# Tuning a minibinder against an ENT domain-containing protein

A lone histidine sits in a mostly helical patch of the target, with leucines, valines and several arginines for company. The target is an ENT domain-containing protein from Amniota, possibly just one domain of it, and the binder is a 70-residue helical miniprotein. Every complex here is a computed model, and every outcome is a prediction rather than a measurement.

Target sequence: MPVVWPTLLDLSRDECKRILRKLELEAYAGVISALRAQGDLTKEKKDLLGELSKVLSISTERHRAEVRRAVNDERLTTIAHNIFQNKRTVCPEVSNFKRTRYYNPGKVQL

Starting binder: SRRARKERASRELEDALARGASEATLRRIARKYLGPDADEIGRDLLASYQRRGIPEAVRMFSILFDFLNQ

In silico complex, binder last:
């Protein structure tokens, strides 16, 4: 790989700080939206979100605002419902094996 | 435990909605279990209840509980 000196834009230090903060906030908002769209917040996802908020210096106030936005977002609710909650079982569970595998987030011994 | 608290909170909300809870009651429950932005949350819960009924409002509350009680 050839050695290339980076091409630097004419940005001040202050402009770079503003751009970086915007990227950090947008990344956090995107993660909140994705986790909301997945449905249930598992312990693993909670722990990941906690570490991310530390790395990006996300205030409790900002976190709460992003959560409220995501929970009220009808698109994210629709995604969570349609991917993870709405599968109907159209066959008995013991009939033949011609059917497609059912979504089963946890095995229940009934 | 946190799971036990969540279940108790969801039950308290469900019972309040079944009795025709006011927005003030929903704000009080939100402040008790979800934290300081209770006015906004109470309004959102009432709107969800009015638009889609008790199960949807309880689901919204459960999601908020998980995300806000880190």
């Amino acid at each position: 790989m050839p050695v290339v000196w980076p091409t630097l834009l004419d940005l001040s230090r202050d402009e770079c700080k503003r751009i970086l903060r915007k990227l950090e906030l947008e990344a956090y908002a995107g993660v909140i939206s994705a986790l909301r769209a997945q449905g249930d917040l598992t312990k693993e996802k909670k722990d990941l979100l906690g570490e991310l908020s530390k790395v990006l210096s996300i205030s409790t106030e900002r976190h709460r605002a992003e959560v409220r936005r995501a929970v009220n977002d009808e698109r994210l609710t629709t995604i969570a419902h349609n991917i993870f909650q709405n599968k109907r079982t159209v066959c008995p569970e013991v009939s033949n094996f011609k059917r497609t595998r059912y979504y089963n987030p946890g095995k229940v011994q009934l | 435990s946190r799971r036990a608290r969540k279940e108790r909170a969801s039950r308290e909300l469900e019972d309040a909605l079944a009795r025709g809870a006011s927005e003030a009651t929903l704000r009080r429950i939100a402040r008790k279990y979800l934290g300081p932005d209770a006015d906004e949350i109470g309004r959102d819960l009432l709107a969800s209840y009015q638009r889609r009924g008790i199960p949807e409002a309880v689901r919204m509350f459960s999601i908020l509980f998980d995300f806000l009680n880190q």

Each variant makes one replacement in the template, the best design so far, and is judged against it.

1. D66L replaces an aspartate in the binder's fourth helix that rests against target L41. The change is computed to be unfavorable. The leucine only grazes target D40, L41 and K46, the binder shifts, and its F67 loses contact with target I32. The added hydrophobic surface apparently finds little to bury itself against.

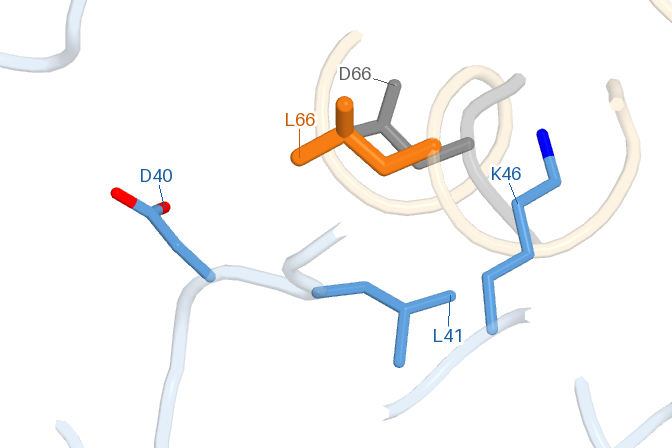
D66L beside target D40, L41 and K46, with the old side chain in gray, the new one in orange and target residues in blue. The close-ups each come from a single predicted structure, whose polar contacts are dashed; the text follows the consensus of the predictions, so the two can differ.

2. L64K puts a lysine in helix 4, where leucine touches target V71. The variant underperforms badly in silico. No reliable bound arrangement emerges, plausibly because a charge is costly to bury against valine.

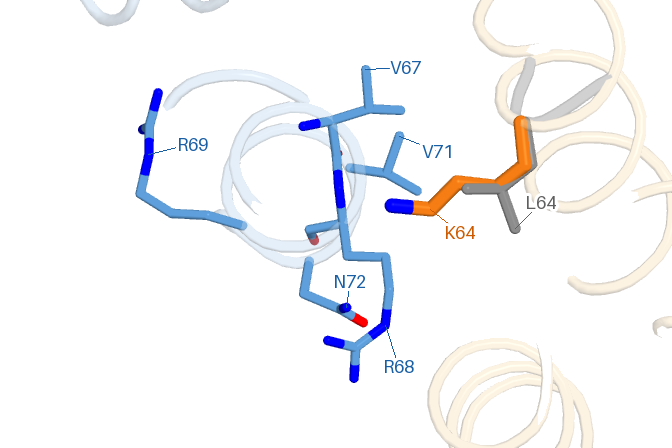
L64K laid onto the template's pose, near target V67, R68, V71 and N72.

3. L68M changes the helix 4 leucine lying against target R64 and V67. This variant is predicted to bind more tightly and becomes the template. Methionine keeps both partners, while the binder shifts and its I63 reaches target V71. The flexible, unbranched chain may let the helix settle more comfortably.

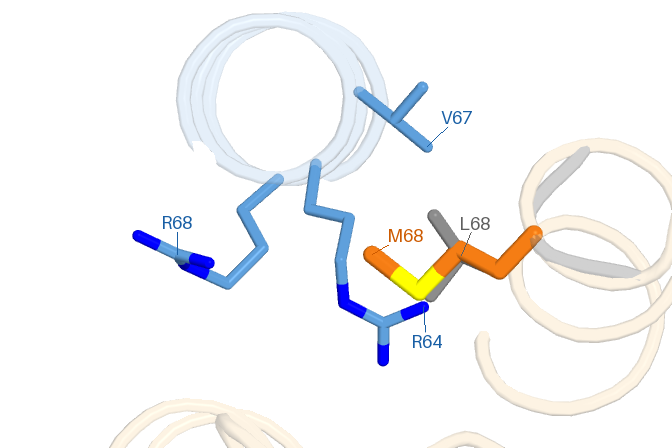
L68M with target R64, V67 and R68, the old binder laid onto the new pose.

4. F67W enlarges a helix 4 ring that sits among target I32, L35, R36, L41, L49 and V67, at a position with a backbone hydrogen bond to target H63. The replacement is predicted to be helpful and is carried forward. Tryptophan retains all those partners except I32, and binder I41 loses touch with target R68. The larger ring may fill the pocket better, though the contacts alone do not explain the gain.

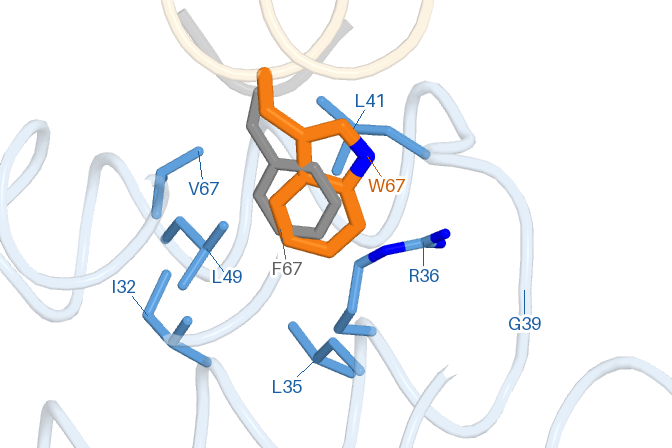
F67W among target I32, L35, R36, L41, L49 and V67.

5. L64F brings an aromatic ring to the helix 4 position facing target V71. It underperforms in silico. Phenylalanine touches both V71 and R68 of the target, but R68 trades its salt bridge with binder D37 for one with D44, and binder R52 loses its bridge to target E74. Together with the lysine result, this suggests a spot suited to a nonpolar side chain of moderate size.

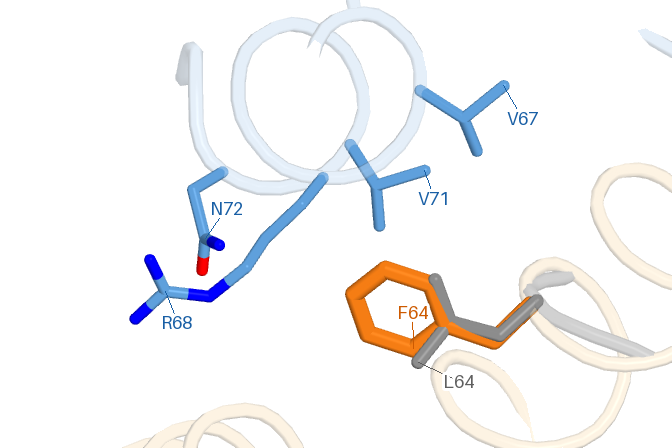
L64F with target V67, R68, V71 and N72.

6. P55E replaces a helix 4 proline that has no consistent target contact. The variant is predicted to bind more weakly. Glutamate meets target R99, outside the main site, and the binder moves. That repositioning may cost more than the new contact returns.

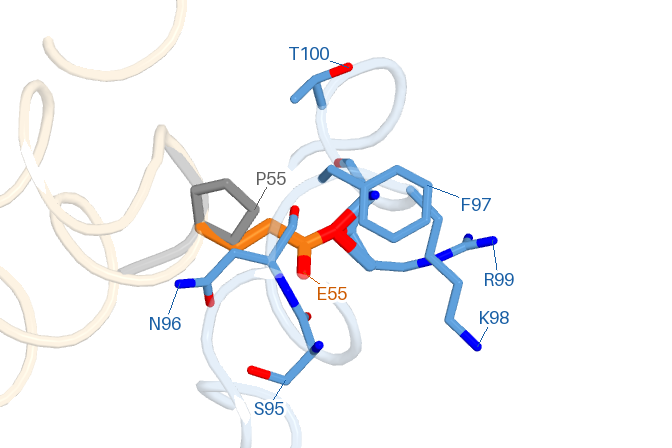
P55E near target F97, K98 and R99, the old binder laid onto the new pose.

7. D44S shortens a helix 3 residue that hydrogen-bonds to target N72. This is computed to be strongly unfavorable. The binder can no longer be placed with confidence, so any explanation is tentative: serine may be too small to span the gap, or may support the helix poorly.

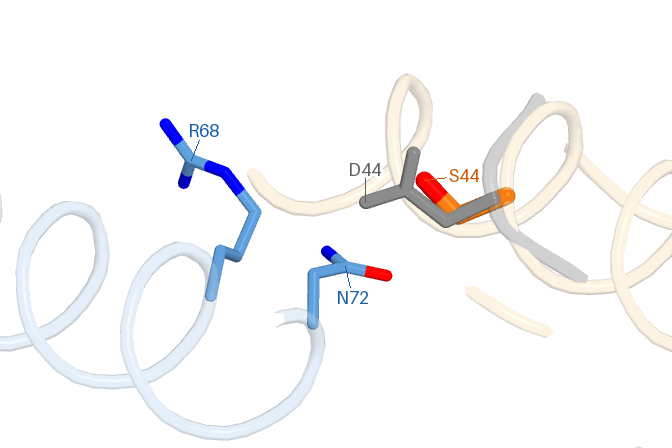
D44S laid onto the template's pose, beside target R68 and N72.

8. Q70L changes the binder's C-terminal residue, which only brushes target H63. The variant outperforms the template in silico and takes its place. Leucine nestles against target L49 and H63, and neighboring binder N69 gains a hydrogen bond to target R64. The leucine probably anchors the tail by extending the hydrophobic cluster around binder W67.

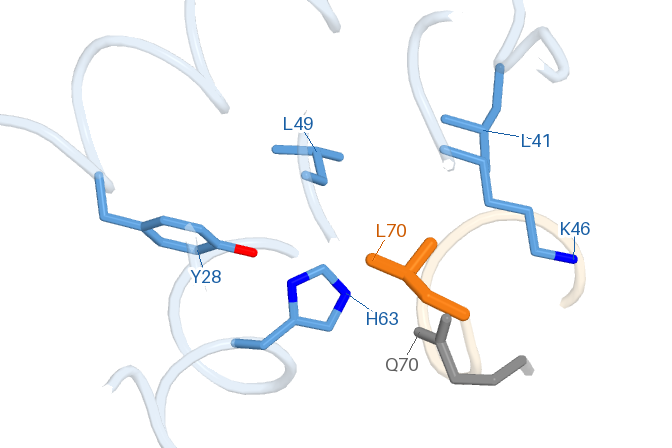
Q70L with target Y28, L41, K46, L49 and H63.

9. R51V swaps out a helix 3 arginine that forms a salt bridge with target E74. The replacement is predicted to be harmless but no better, so the template stays. Valine makes no lasting target contact. The bridge seems dispensable, perhaps because binder R52 can also pair with E74.

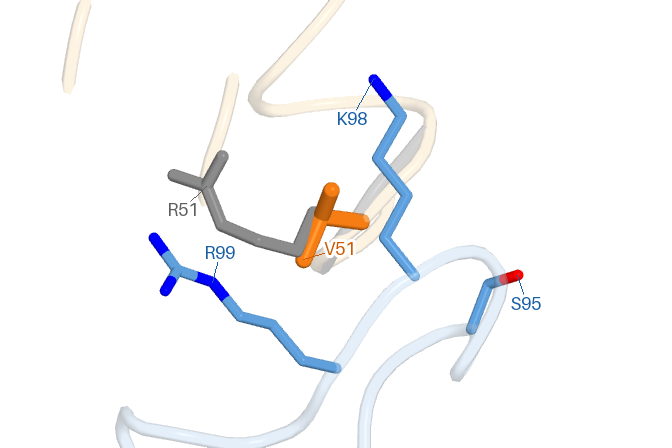
R51V with target S95, K98 and R99, the old binder laid onto the new pose.

10. D37A trims a binder loop aspartate that lies against target R64 and R68 and forms salt bridges with both. The variant is predicted to bind much more weakly. Alanine hardly reaches R64, and R68 picks up a bridge to binder D44. That pairing appears to be a poor substitute for one carboxylate holding both arginines.

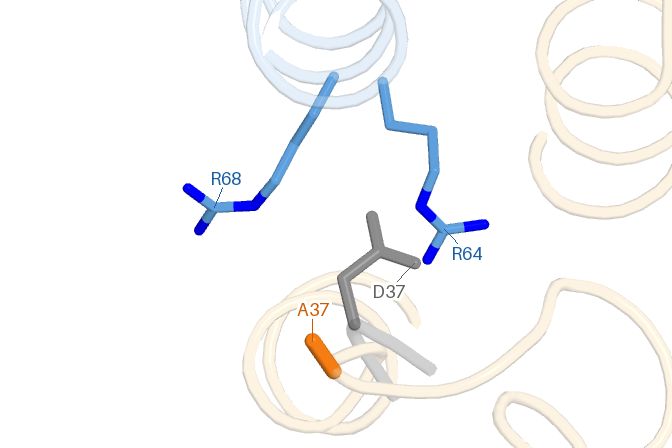
D37A beside target R64 and R68.

11. M68Y replaces the helix 4 methionine, which now contacts target R64, V67 and R68. The change is computed to be about neutral, and methionine stays. Tyrosine keeps those partners and adds a hydrogen bond to R68. Target R64 gains contact with binder P36 but loses its salt bridge to D37 and its backbone hydrogen bond with L34, so gains and losses may cancel.

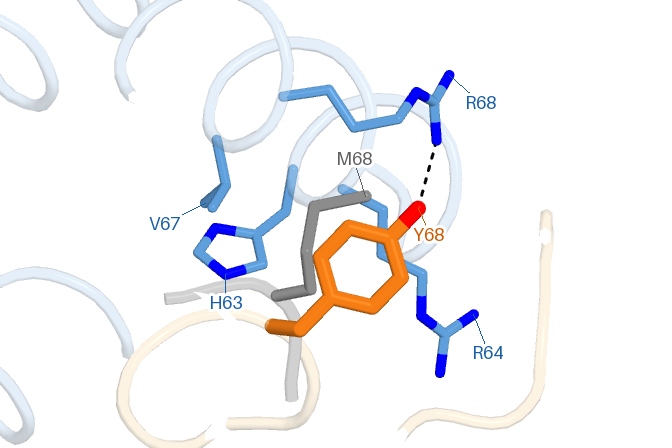
M68Y with target H63, R64, V67 and R68.

12. D37Y puts tyrosine in place of the loop aspartate paired with target R64 and R68. It is predicted to be very harmful. The ring lies against target E61 instead, binder R43 ends up near the like-charged target R68, and binder M60 leaves target V71. Binder D44 again bridges to R68 without a rescue. With small and large replacements both suffering, the missing negative charge is the likely common cause.

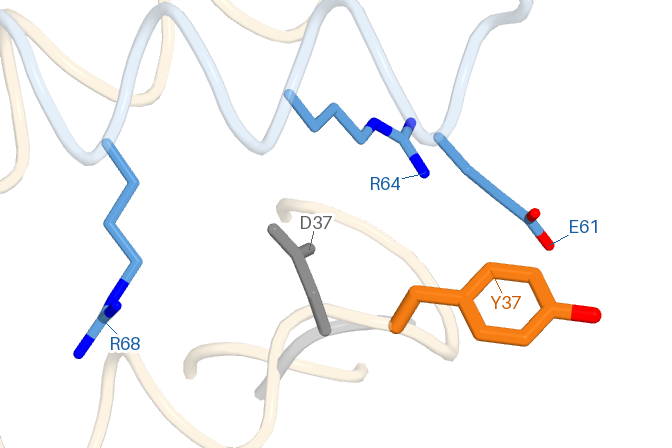
D37Y with target E61, R64 and R68.

13. D44L exchanges the helix 3 aspartate, hydrogen-bonded to target N72, for leucine. The variant performs about as well in silico and is not adopted. Leucine leans on target R68 and N72, binder I41 regains contact with R68, and binder M68 adds a backbone hydrogen bond with target R64. Packing can apparently stand in for the bond to N72, something serine may be too short to offer.

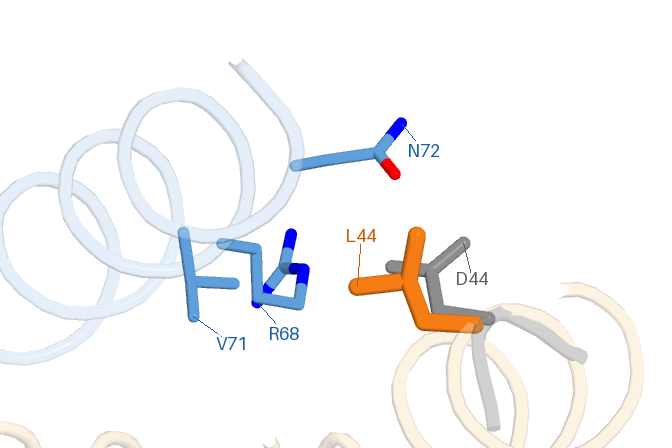
D44L with target R68, V71 and N72.

14. R52Q neutralizes the other helix 3 arginine bridging to target E74. Predicted binding is essentially unchanged, and so is the template. Glutamine finds no regular partner on the target. Either arginine seems expendable alone, although removing both is untested.

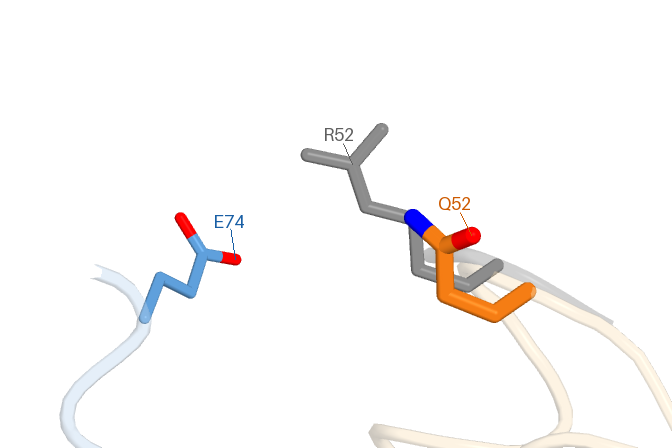
R52Q near target E74.

15. P36V replaces a binder loop proline that just skims target R64. The change is computed to be unfavorable. Valine makes fuller contact with R64, but that arginine loses its hydrogen bonds with binder L34 and N69. Proline's rigidity may hold the loop in a shape that supports this network.

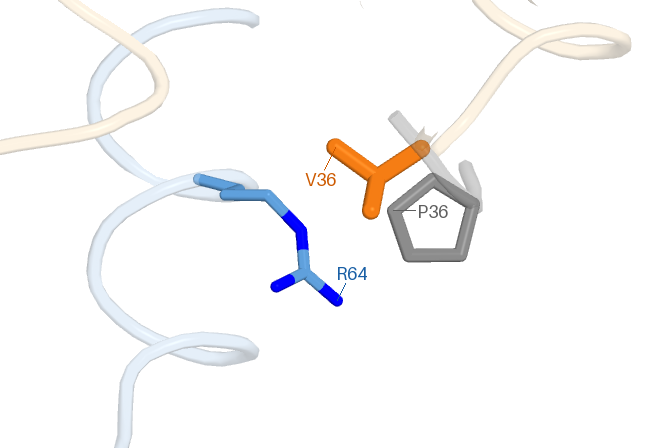
P36V beside target R64.

16. E40R reverses the charge of a helix 3 residue resting on target R68. The variant underperforms in silico. The new arginine still touches R68, bringing two positive charges together. The binder shifts, its P36 engages target R64 while D37 loses packing there, and its R52 separates from target E74. Repulsion is the likely trigger.

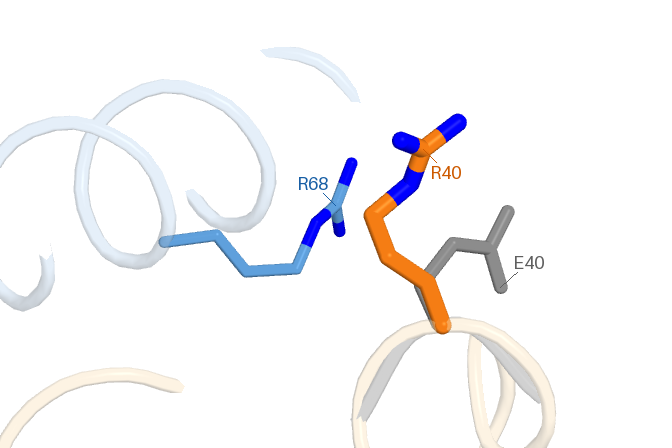
E40R beside target R68, the old binder laid onto the new pose.

The best design is L68M+F67W+Q70L, reached in variant 8. It outperforms the starting binder in silico by a wide margin, and its interface is modeled with confidence.

Final binder: SRRARKERASRELEDALARGASEATLRRIARKYLGPDADEIGRDLLASYQRRGIPEAVRMFSILFDWMNL

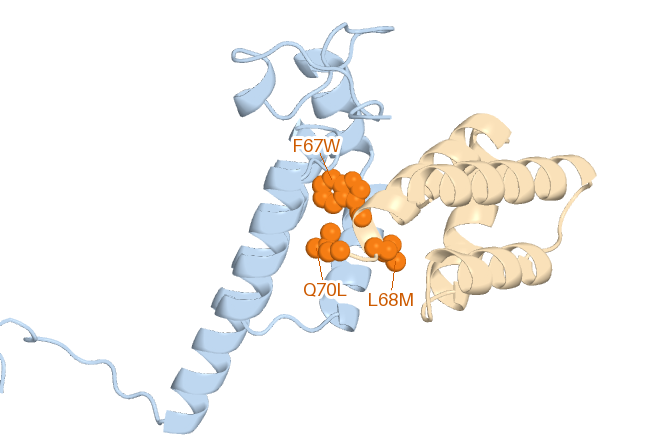
The final complex, with the target in pale blue, the binder in pale orange and the side chains of L68M+F67W+Q70L as orange spheres.

The predictions favor a binder that presents a hydrophobic face along helix 4 and its tail. That means tryptophan at 67 for the pocket lined by target L35, L41 and L49, methionine or tyrosine at 68 against target R64 and V67, and leucine at 70 beside target L49 and H63. Binder position 64, facing target V71, does better with leucine than with lysine or phenylalanine.

They also favor an aspartate at binder position 37 to pair with target R64 and R68, with proline kept beside it at 36. Binder position 44 accepts aspartate or leucine but not serine, and either salt bridge to target E74 can go. The changes to avoid, according to the models, are removing the charge at 37, placing a positive charge at 40, and introducing leucine at 66 or glutamate at 55.